# Pairing a Strand and Packing a Helix: A Minibinder on a Uma2 Family Endonuclease

The surface covered here has two parts: a strand whose backbone is free to pair with a partner, and a neighboring helix that offers leucines, serines and a few charged side chains. It belongs to a Uma2 family endonuclease from Kribbella. The binder is a minibinder of 68 residues. Every structure and every binding outcome below is a computed estimate drawn from predicted interfaces; nothing has been measured.

Target sequence: MHTPPPSDIAPPIADPAGNGAYYELVDGMRIVTPTPLPEHQRAVAQMFRWLDRNLPAELELFTSPLSYRPTYGRSLLPDLMVLHRTDVGLLYIDKPPLLLVEVVSSVTRSSDLLLKRSLYKEAGVPSYWLFDPAAEELTVLELENDTYVERANVKGQDAFKTTTPYDIRLVPADLVR

Starting binder sequence: MLTIEIPDRSEELREYAENFAKKAHSIYPDVPIEFIFNPNYDGDFSEEKFKKLSKQFLKELEEYVASQ

Predicted complex (target, then binder):
Amino acid sequence: MHTPPPSDIAPPIADPAGNGAYYELVDGMRIVTPTPLPEHQRAVAQMFRWLDRNLPAELELFTSPLSYRPTYGRSLLPDLMVLHRTDVGLLYIDKPPLLLVEVVSSVTRSSDLLLKRSLYKEAGVPSYWLFDPAAEELTVLELENDTYVERANVKGQDAFKTTTPYDIRLVPADLVR
Amino acid sequence: MLTIEIPDRSEELREYAENFAKKAHSIYPDVPIEFIFNPNYDGDFSEEKFKKLSKQFLKELEEYVASQ
Repeated sequence: MHTPPPSDIAPPIADPAGNGAYYELVDGMRIVTPTPLPEHQRAVAQMFRWLDRNLPAELELFTSPLSYRPTYGRSLLPDLMVLHRTDVGLLYIDKPPLLLVEVVSSVTRSSDLLLKRSLYKEAGVPSYWLFDPAAEELTVLELENDTYVERANVKGQDAFKTTTPYDIRLVPADLVR
Repeated sequence: MLTIEIPDRSEELREYAENFAKKAHSIYPDVPIEFIFNPNYDGDFSEEKFKKLSKQFLKELEEYVASQ
């Protein structure tokens, strides 16, 4: 049997830093993550600023790329994560963070809404936020009995306030400027 | 679009992955899935785990659509 020739050059996974940071691993599947656009990165930066305001001393806030490895064979790159300082590993994070945030784009939306929601649920992550910068929309999911329940959906100039995982206040419109 | 790279290990695996992508699209057309089959794949890969995850994904996708 004659197999088709491989493409002239199998393209490498796009990795401008040369360290594998631009894909996520799920049970042998490599989820290809495109280089983020300025709109995405602006939202990540603003989310960091607002999450940092009242960050308790015992917690730590990180942005991507930092690997979250909930189990063997899964290596994920959430846009932001909040966790106890005592859970911060030397090389990667393998304890469930208190909060994971994904800043969605048209390219990553199906992954963030469907695949990552399922993976974070299985890992027991208590709070998972999705922010859509184009819609100025924050969706807040909290884990209850193995299911994410939508606690809030906040848009535009409306303020979001919560005490979980700590005292946080933010306005979605402030995250896109 | 969800782009997934897996090894180009066998025709059976390729057919399974392509059928999975077709099923996902049939259930929820707004979730386009594209596979890249890499003959030089150098990571750990388990067909058993892949098939288990794909079935879980389809089940959750069906439940998501039903809740709309």

In the starting model, the binder's first strand lies along target residues Met29 to Val32. Binder Thr3 and Glu5 form backbone hydrogen bonds with target Val32 and Arg30, while binder Leu2, Ile4 and Ile6 supply greasy contacts. The binder's loop places Tyr41, Asp42, Asp44 and Phe45 around target Gly28, Arg30 and Tyr72. Its second helix sets Phe50, Leu53, Phe57, Leu61 and Tyr64 against target Met29, Leu114 and Leu115, and Glu60 pairs with target Lys121.

Each variant is compared with the baseline, meaning the best design so far. A variant predicted to bind better becomes the new baseline; otherwise the baseline stays.

## 1. Phenylalanine in place of Leu53, glutamine in place of Lys49

Both swaps lie on the binder's second helix. According to the prediction, the pair makes the binder better at holding the target, and this variant becomes the baseline. Leu53 packs against target Met29 alone; Phe53 reaches Val26, Met29 and Leu115. Position 49 is marginal, with lysine lightly touching target Asp27 and Tyr72, and glutamine only Asp27. The larger aromatic side chain probably covers more of the greasy surface, though the two swaps are not separated here.

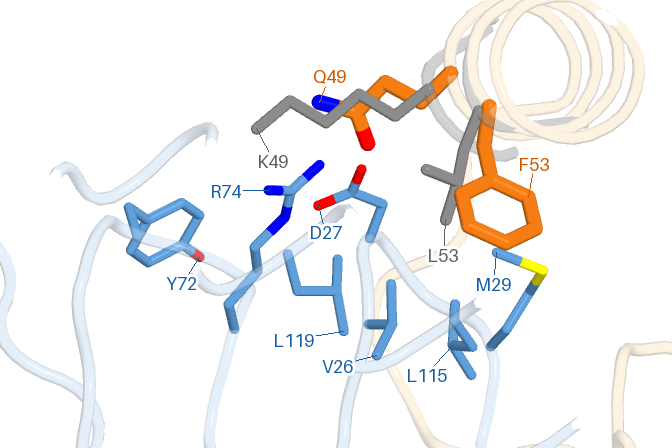
Phenylalanine in place of Leu53 and glutamine in place of Lys49, with the old side chains in gray, the new ones in orange and target residues, including Val26, Met29 and Leu115, in blue. Dashes in these pictures mark polar contacts in a single prediction; the text counts only contacts that most of the models share.

## 2. Tyrosine in place of Leu2, threonine in place of Gln56

The first swap is on the binder's first strand, the second on its second helix. Carrying both, the binder forms a predicted interaction with the target that is weaker than the baseline's, so the baseline stays. Tyr2 keeps the contact Leu2 makes with target Leu115, and adds packing and a hydrogen bond to Ser111. Meanwhile, binder Ile4 loses its contact with target Ile31. Residue 56 grazes target Glu122 before and after. One possible reading is that the bulkier tyrosine costs the strand some of its greasy contact.

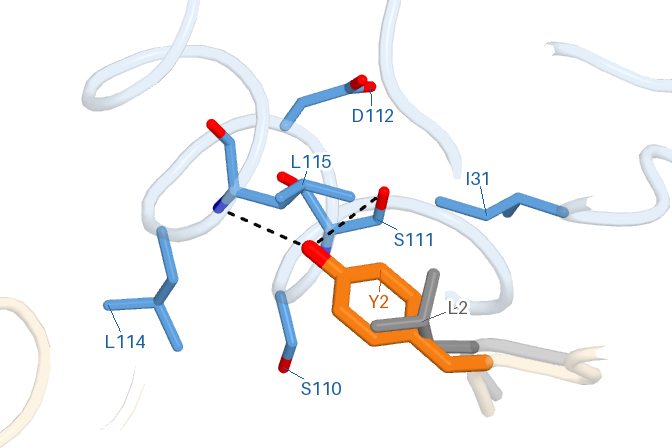
Tyrosine in place of Leu2, near target Ile31, Ser111, Asp112 and Leu115.

## 3. Leucine in place of Thr3, histidine in place of Tyr28

Thr3 is on the first strand and Tyr28 in a loop. Taken together, these swaps appear binding-neutral in the prediction, and the baseline is kept. Leu3 preserves both the backbone hydrogen bond and the packing with target Val32. Tyr28 packs against target Ser110 and Leu114, whereas His28 has no lasting contact. Elsewhere, binder Glu5 gains a salt bridge with target Arg30, which may offset that loss.

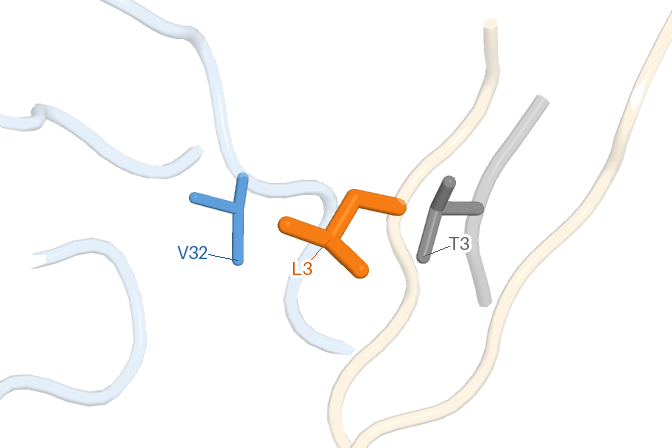
Leucine in place of Thr3, beside target Val32.

## 4. Proline in place of Glu5, leucine in place of Phe45, methionine in place of Phe50

These swaps touch the first strand, the loop and the second helix at once. According to the prediction, the trio makes the binder far worse at holding the target, and the baseline stands. In the baseline, Glu5 pairs with target Arg30 through its backbone and packs against it, Phe45 packs against Gly28, and Phe50 against Met29. The variant's placement is too uncertain to assign new contacts. Proline lacks the backbone hydrogen that other residues have, so it may well disturb the strand pairing, but the other two swaps could share the blame.

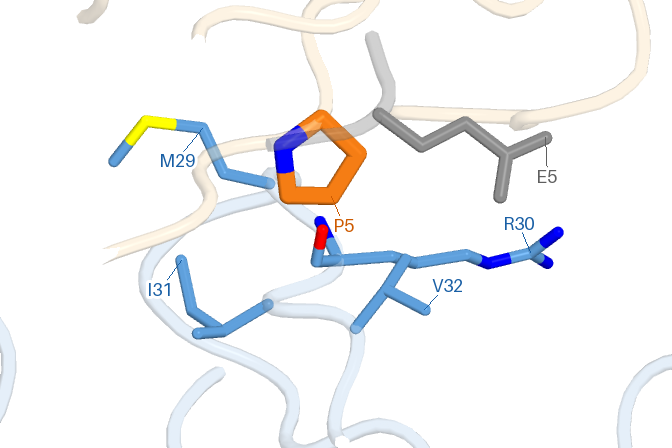
Proline in place of Glu5, with the variant laid onto the earlier design's pose near target Met29, Arg30, Ile31 and Val32.

## 5. Glutamate in place of Asp44, aspartate in place of Gln56

Asp44 is in the loop and Gln56 on the second helix. Carrying this pair, the binder forms a predicted interaction that matches the baseline's, and the baseline is unchanged. Glu44 retains the hydrogen bond that Asp44 makes to target Tyr72. Asp56 loses the light touch that Gln56 has with target Glu122. The conserved acid at position 44 plausibly explains why little changes there.

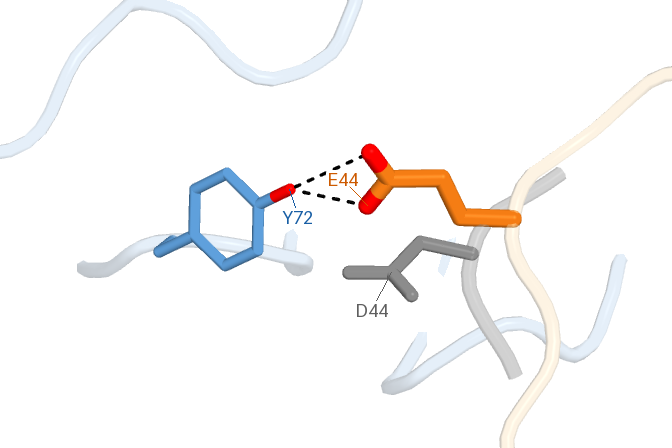
Glutamate in place of Asp44, facing target Tyr72.

## 6. Leucine in place of Pro32

Residue 32 is on the binder's second strand, at the fringe of the interface. Taken on its own, the swap appears to favor binding in the prediction, and leucine is carried forward into the new baseline. Proline and leucine alike only brush target Ser111, so the contacts do not account for the gain. An effect within the binder itself is possible, but the model does not show one.

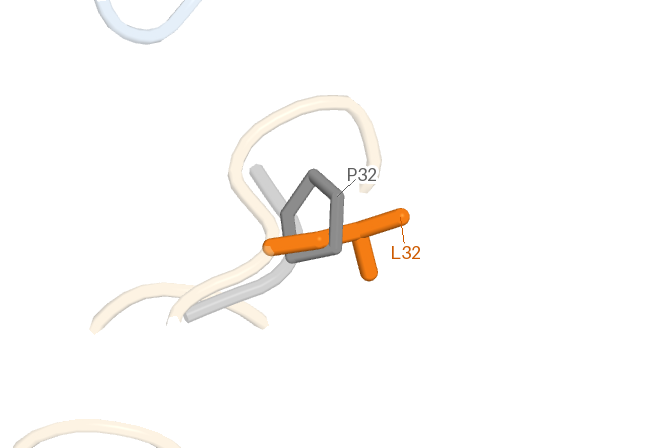
Leucine in place of Pro32, with no target residue close enough to be drawn.

## 7. Phenylalanine in place of Tyr41, phenylalanine in place of Gln49

Tyr41 is in the loop; Gln49 is on the second helix. According to the prediction, the two swaps make the binder far worse at holding the target, and neither is kept. Tyr41 hydrogen-bonds to the backbone of target Gly28 and packs against Arg30. Phe41 still packs against Arg30, and against Gly28 too, but has no hydroxyl and loses the hydrogen bond. Phe49, like Gln49, only skims target Asp27. The missing hydrogen bond is a likely contributor, although the swaps come as a pair.

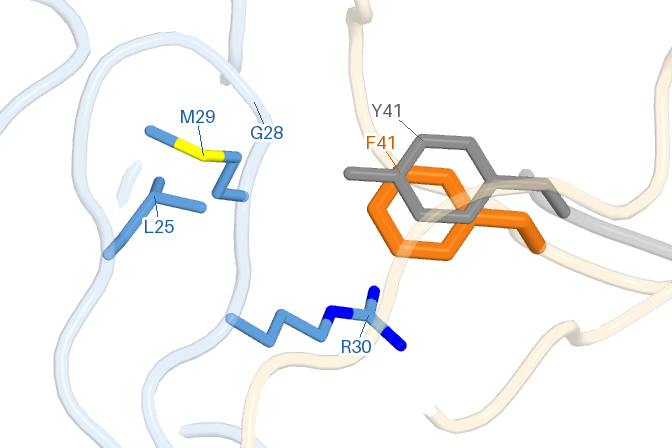
Phenylalanine in place of Tyr41, near target Leu25, Gly28, Met29 and Arg30.

## 8. Lysine in place of Gln56

This single swap is on the second helix, facing the target's helix. Carrying it, the binder forms a predicted interaction about as strong as the baseline's, and the baseline stays. Gln56 lightly touches target Glu122, while Lys56 forms a salt bridge with it. The opposite charges suit each other, yet a salt bridge at the surface may add little because both partners give up water to form it.

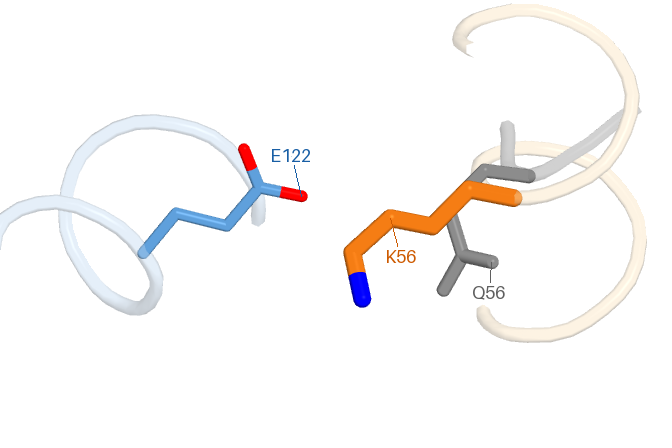
Lysine in place of Gln56, reaching toward target Glu122.

## 9. Glutamate in place of Phe45, methionine in place of Leu61

Phe45 is in the loop and Leu61 on the second helix. Taken together, the swaps appear to disfavor binding strongly in the prediction, and the baseline holds. Phe45 packs against target Gly28; Glu45 gives that up for a slight touch on Tyr72. Met61 still packs against target Leu114, as Leu61 does. Around them, binder Asp42 loses its salt bridge with target Arg30, while Glu5 gains one and Phe50 gains a backbone hydrogen bond with Asp27. Replacing an aromatic ring with a charged chain probably does much of the harm.

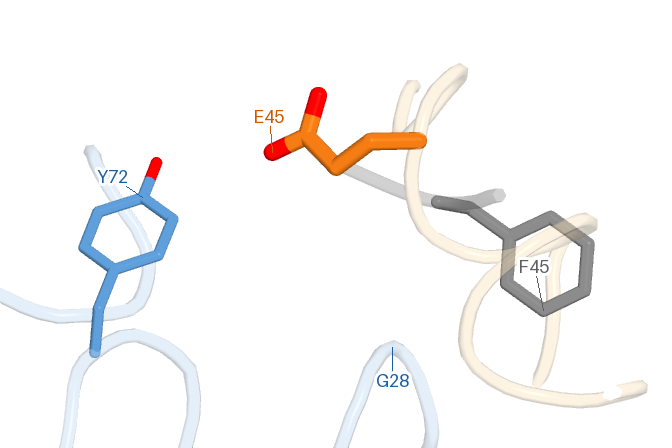
Glutamate in place of Phe45, near target Gly28 and Tyr72.

## 10. Tyrosine in place of Leu2, glutamine in place of Glu5

Both swaps are on the first strand. According to the prediction, they make the binder worse at holding the target, so the baseline stays. Tyr2 adds hydrogen bonds and packing at target Ser111 and Asp112 while keeping Leu115. Gln5 keeps the backbone hydrogen bond with target Arg30, but its side chain leaves Arg30 and packs against Pro12. Losing a negative charge beside Arg30 may matter, though Tyr2 also accompanies a weaker prediction in variant 2.

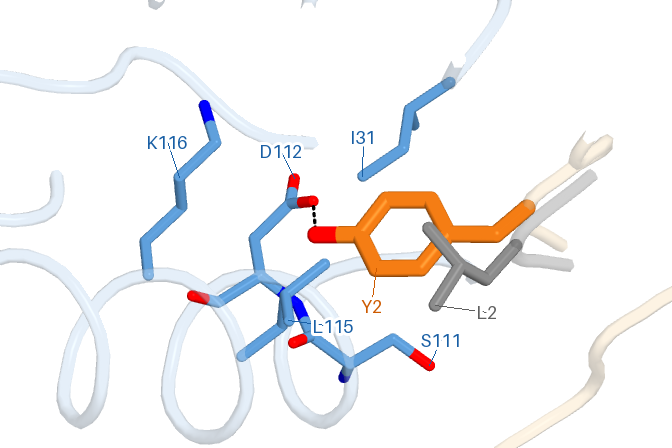
Tyrosine in place of Leu2, near target Ile31, Ser111, Asp112, Leu115 and Lys116.

## 11. Isoleucine in place of Ser54

Ser54 is on the second helix, away from the target. Carrying isoleucine there, the binder is predicted to hold the target about as well as the baseline, which remains in place. Neither side chain has a lasting target contact, which fits the lack of change.

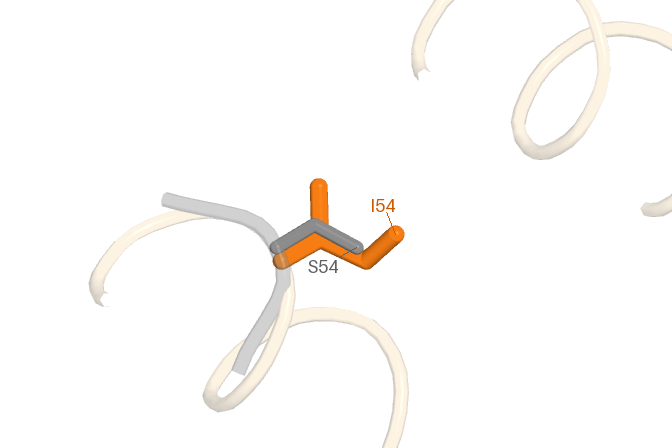
Isoleucine in place of Ser54, with no target residue close enough to be drawn.

## 12. Threonine in place of Ser46, isoleucine in place of Ser54, lysine in place of Gln56

Ser46 is in the loop; the other two are on the second helix. Taken together, the three swaps appear to favor binding in the prediction, and all are carried into the new baseline. Residues 46 and 54 touch nothing on the target before or after. Lys56 forms a salt bridge with target Glu122 and a hydrogen bond to Ser118, despite the like charge of nearby Lys121. Isoleucine and lysine are each neutral alone in variants 11 and 8, so the gain may come from the combination or from threonine, which is not isolated.

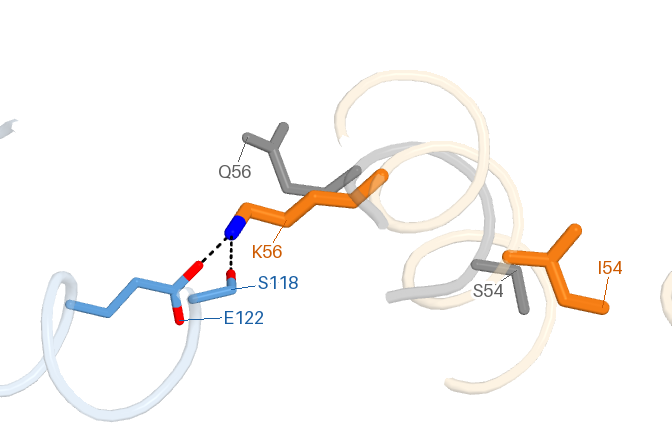
Lysine in place of Gln56 and isoleucine in place of Ser54, with target Ser118 and Glu122.

## 13. Methionine in place of Phe50, valine in place of Phe53

Both swaps are on the second helix, above target Met29. According to the prediction, the pair makes the binder far worse at holding the target, and both phenylalanines stay. Met50 still packs against Met29. Val53 keeps Met29 and gains Asp27, but loses the Leu115 contact that Phe53 makes. Binder Leu2 picks up Ser111. Two smaller, non-aromatic side chains probably fill this greasy patch less well.

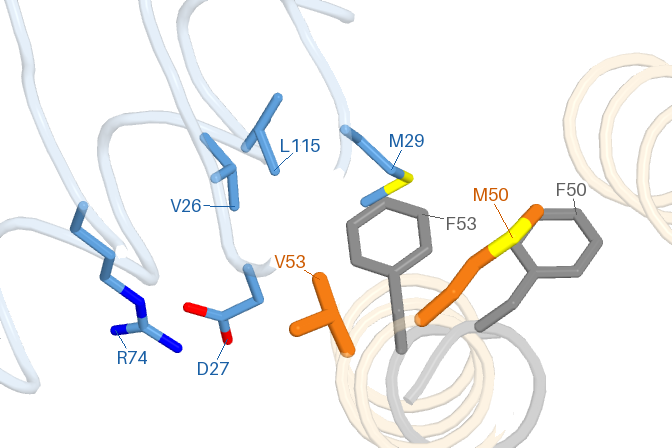
Valine in place of Phe53 and methionine in place of Phe50, around target Val26, Asp27, Met29 and Leu115.

## 14. Tryptophan in place of Phe50

The same helix position now receives a larger aromatic. Carrying tryptophan, the binder forms a predicted interaction far weaker than the baseline's, and Phe50 is retained. Both side chains pack against target Met29, and the variant even gains contacts from binder Leu2 to Ser111 and from Phe53 to Leu119. The contacts therefore do not explain the drop; tryptophan's extra bulk may simply be hard to accommodate.

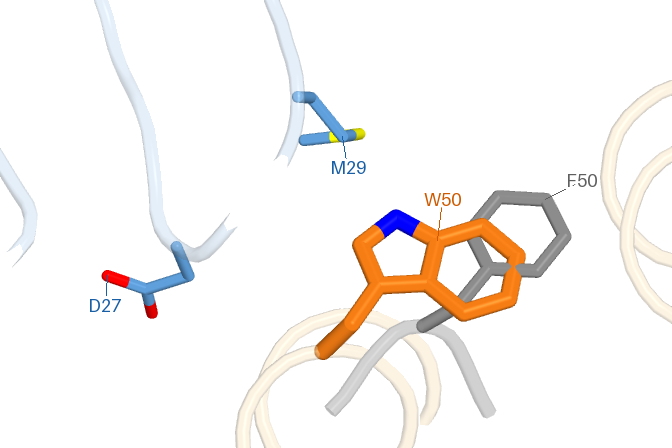
Tryptophan in place of Phe50, beside target Asp27 and Met29.

## 15. Tyrosine in place of Leu32

This swap returns to the second strand. Taken on its own, it appears binding-neutral in the prediction, and the baseline keeps leucine. Leu32 and Tyr32 both just graze target Ser110, so there is little at the interface for the change to alter.

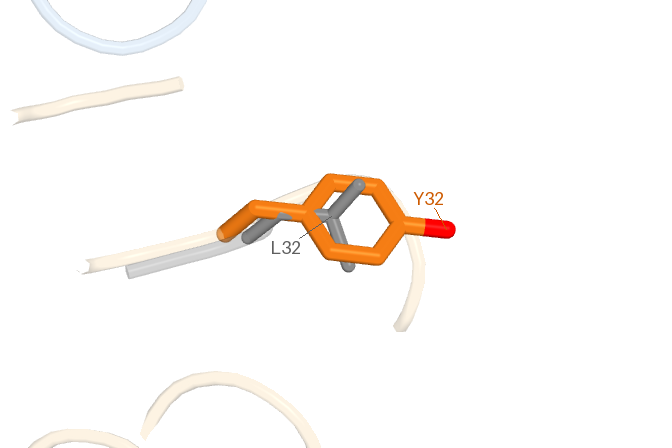
Tyrosine in place of Leu32, with no target residue close enough to be drawn.

## 16. Histidine in place of Val31

Val31 is in a loop beside the target's helix. According to the prediction, histidine makes the binder worse at holding the target, and the baseline stays. Val31 lightly touches target Ser110 and Leu114; His31 packs against Ser111, and binder Leu2 gains that residue too. In exchange, binder Phe57 and Leu61 both lose Leu114. A polar ring is probably a poor neighbor for this greasy cluster.

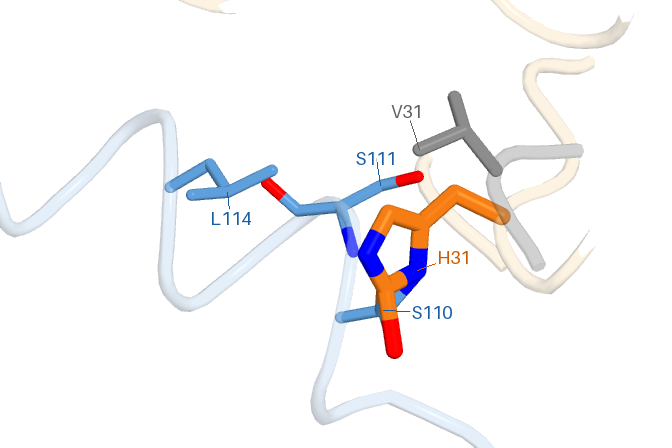
Histidine in place of Val31, near target Ser110, Ser111 and Leu114.

## The final design

The best design overall is the variant from section 12, predicted to bind far better than the start. It carries Leu32, Thr46, Gln49, Phe53, Ile54 and Lys56.

Final binder sequence: MLTIEIPDRSEELREYAENFAKKAHSIYPDVLIEFIFNPNYDGDFTEEQFKKFIKKFLKELEEYVASQ

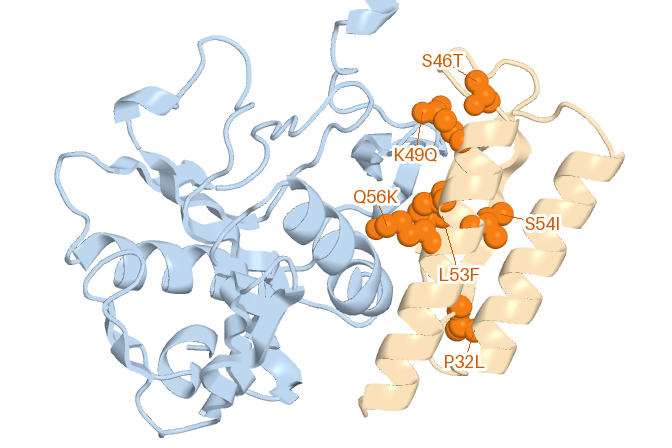
The whole final complex, with the target in pale blue, the binder in pale orange and the side chains that differ from the start as orange spheres.

## What this target wants from a binder

The predictions favor a binder strand that pairs with target Arg30 and Val32 through its backbone. Position 3 tolerates threonine or leucine, since the backbone makes the key contact. Position 5 looks best as glutamate beside Arg30; proline and glutamine both appear in weaker variants, though never alone. Leucine is the safer choice at position 2, because tyrosine accompanies a weaker prediction twice despite its added hydrogen bonds.

Over target Met29 and Leu115, the helix wants aromatic side chains of the right size. Phe50 is the clearest case: tryptophan alone is far worse, and methionine appears only in far worse combinations. Phe53 is favored over leucine and valine, again with partner swaps present. Near Leu114, Phe57 and Leu61 supply greasy contact, and histidine at position 31 is best avoided.

In the loop, Tyr41 should probably keep its hydroxyl for Gly28, and Phe45 its ring. An acid at position 44 suits Tyr72. At the helix's far end, Glu60 pairs with Lys121, and Lys56 can pair with Glu122, though that salt bridge alone brings no predicted gain. Finally, leucine at position 32 helps with hardly any target contact, a reminder that contacts do not tell the whole story.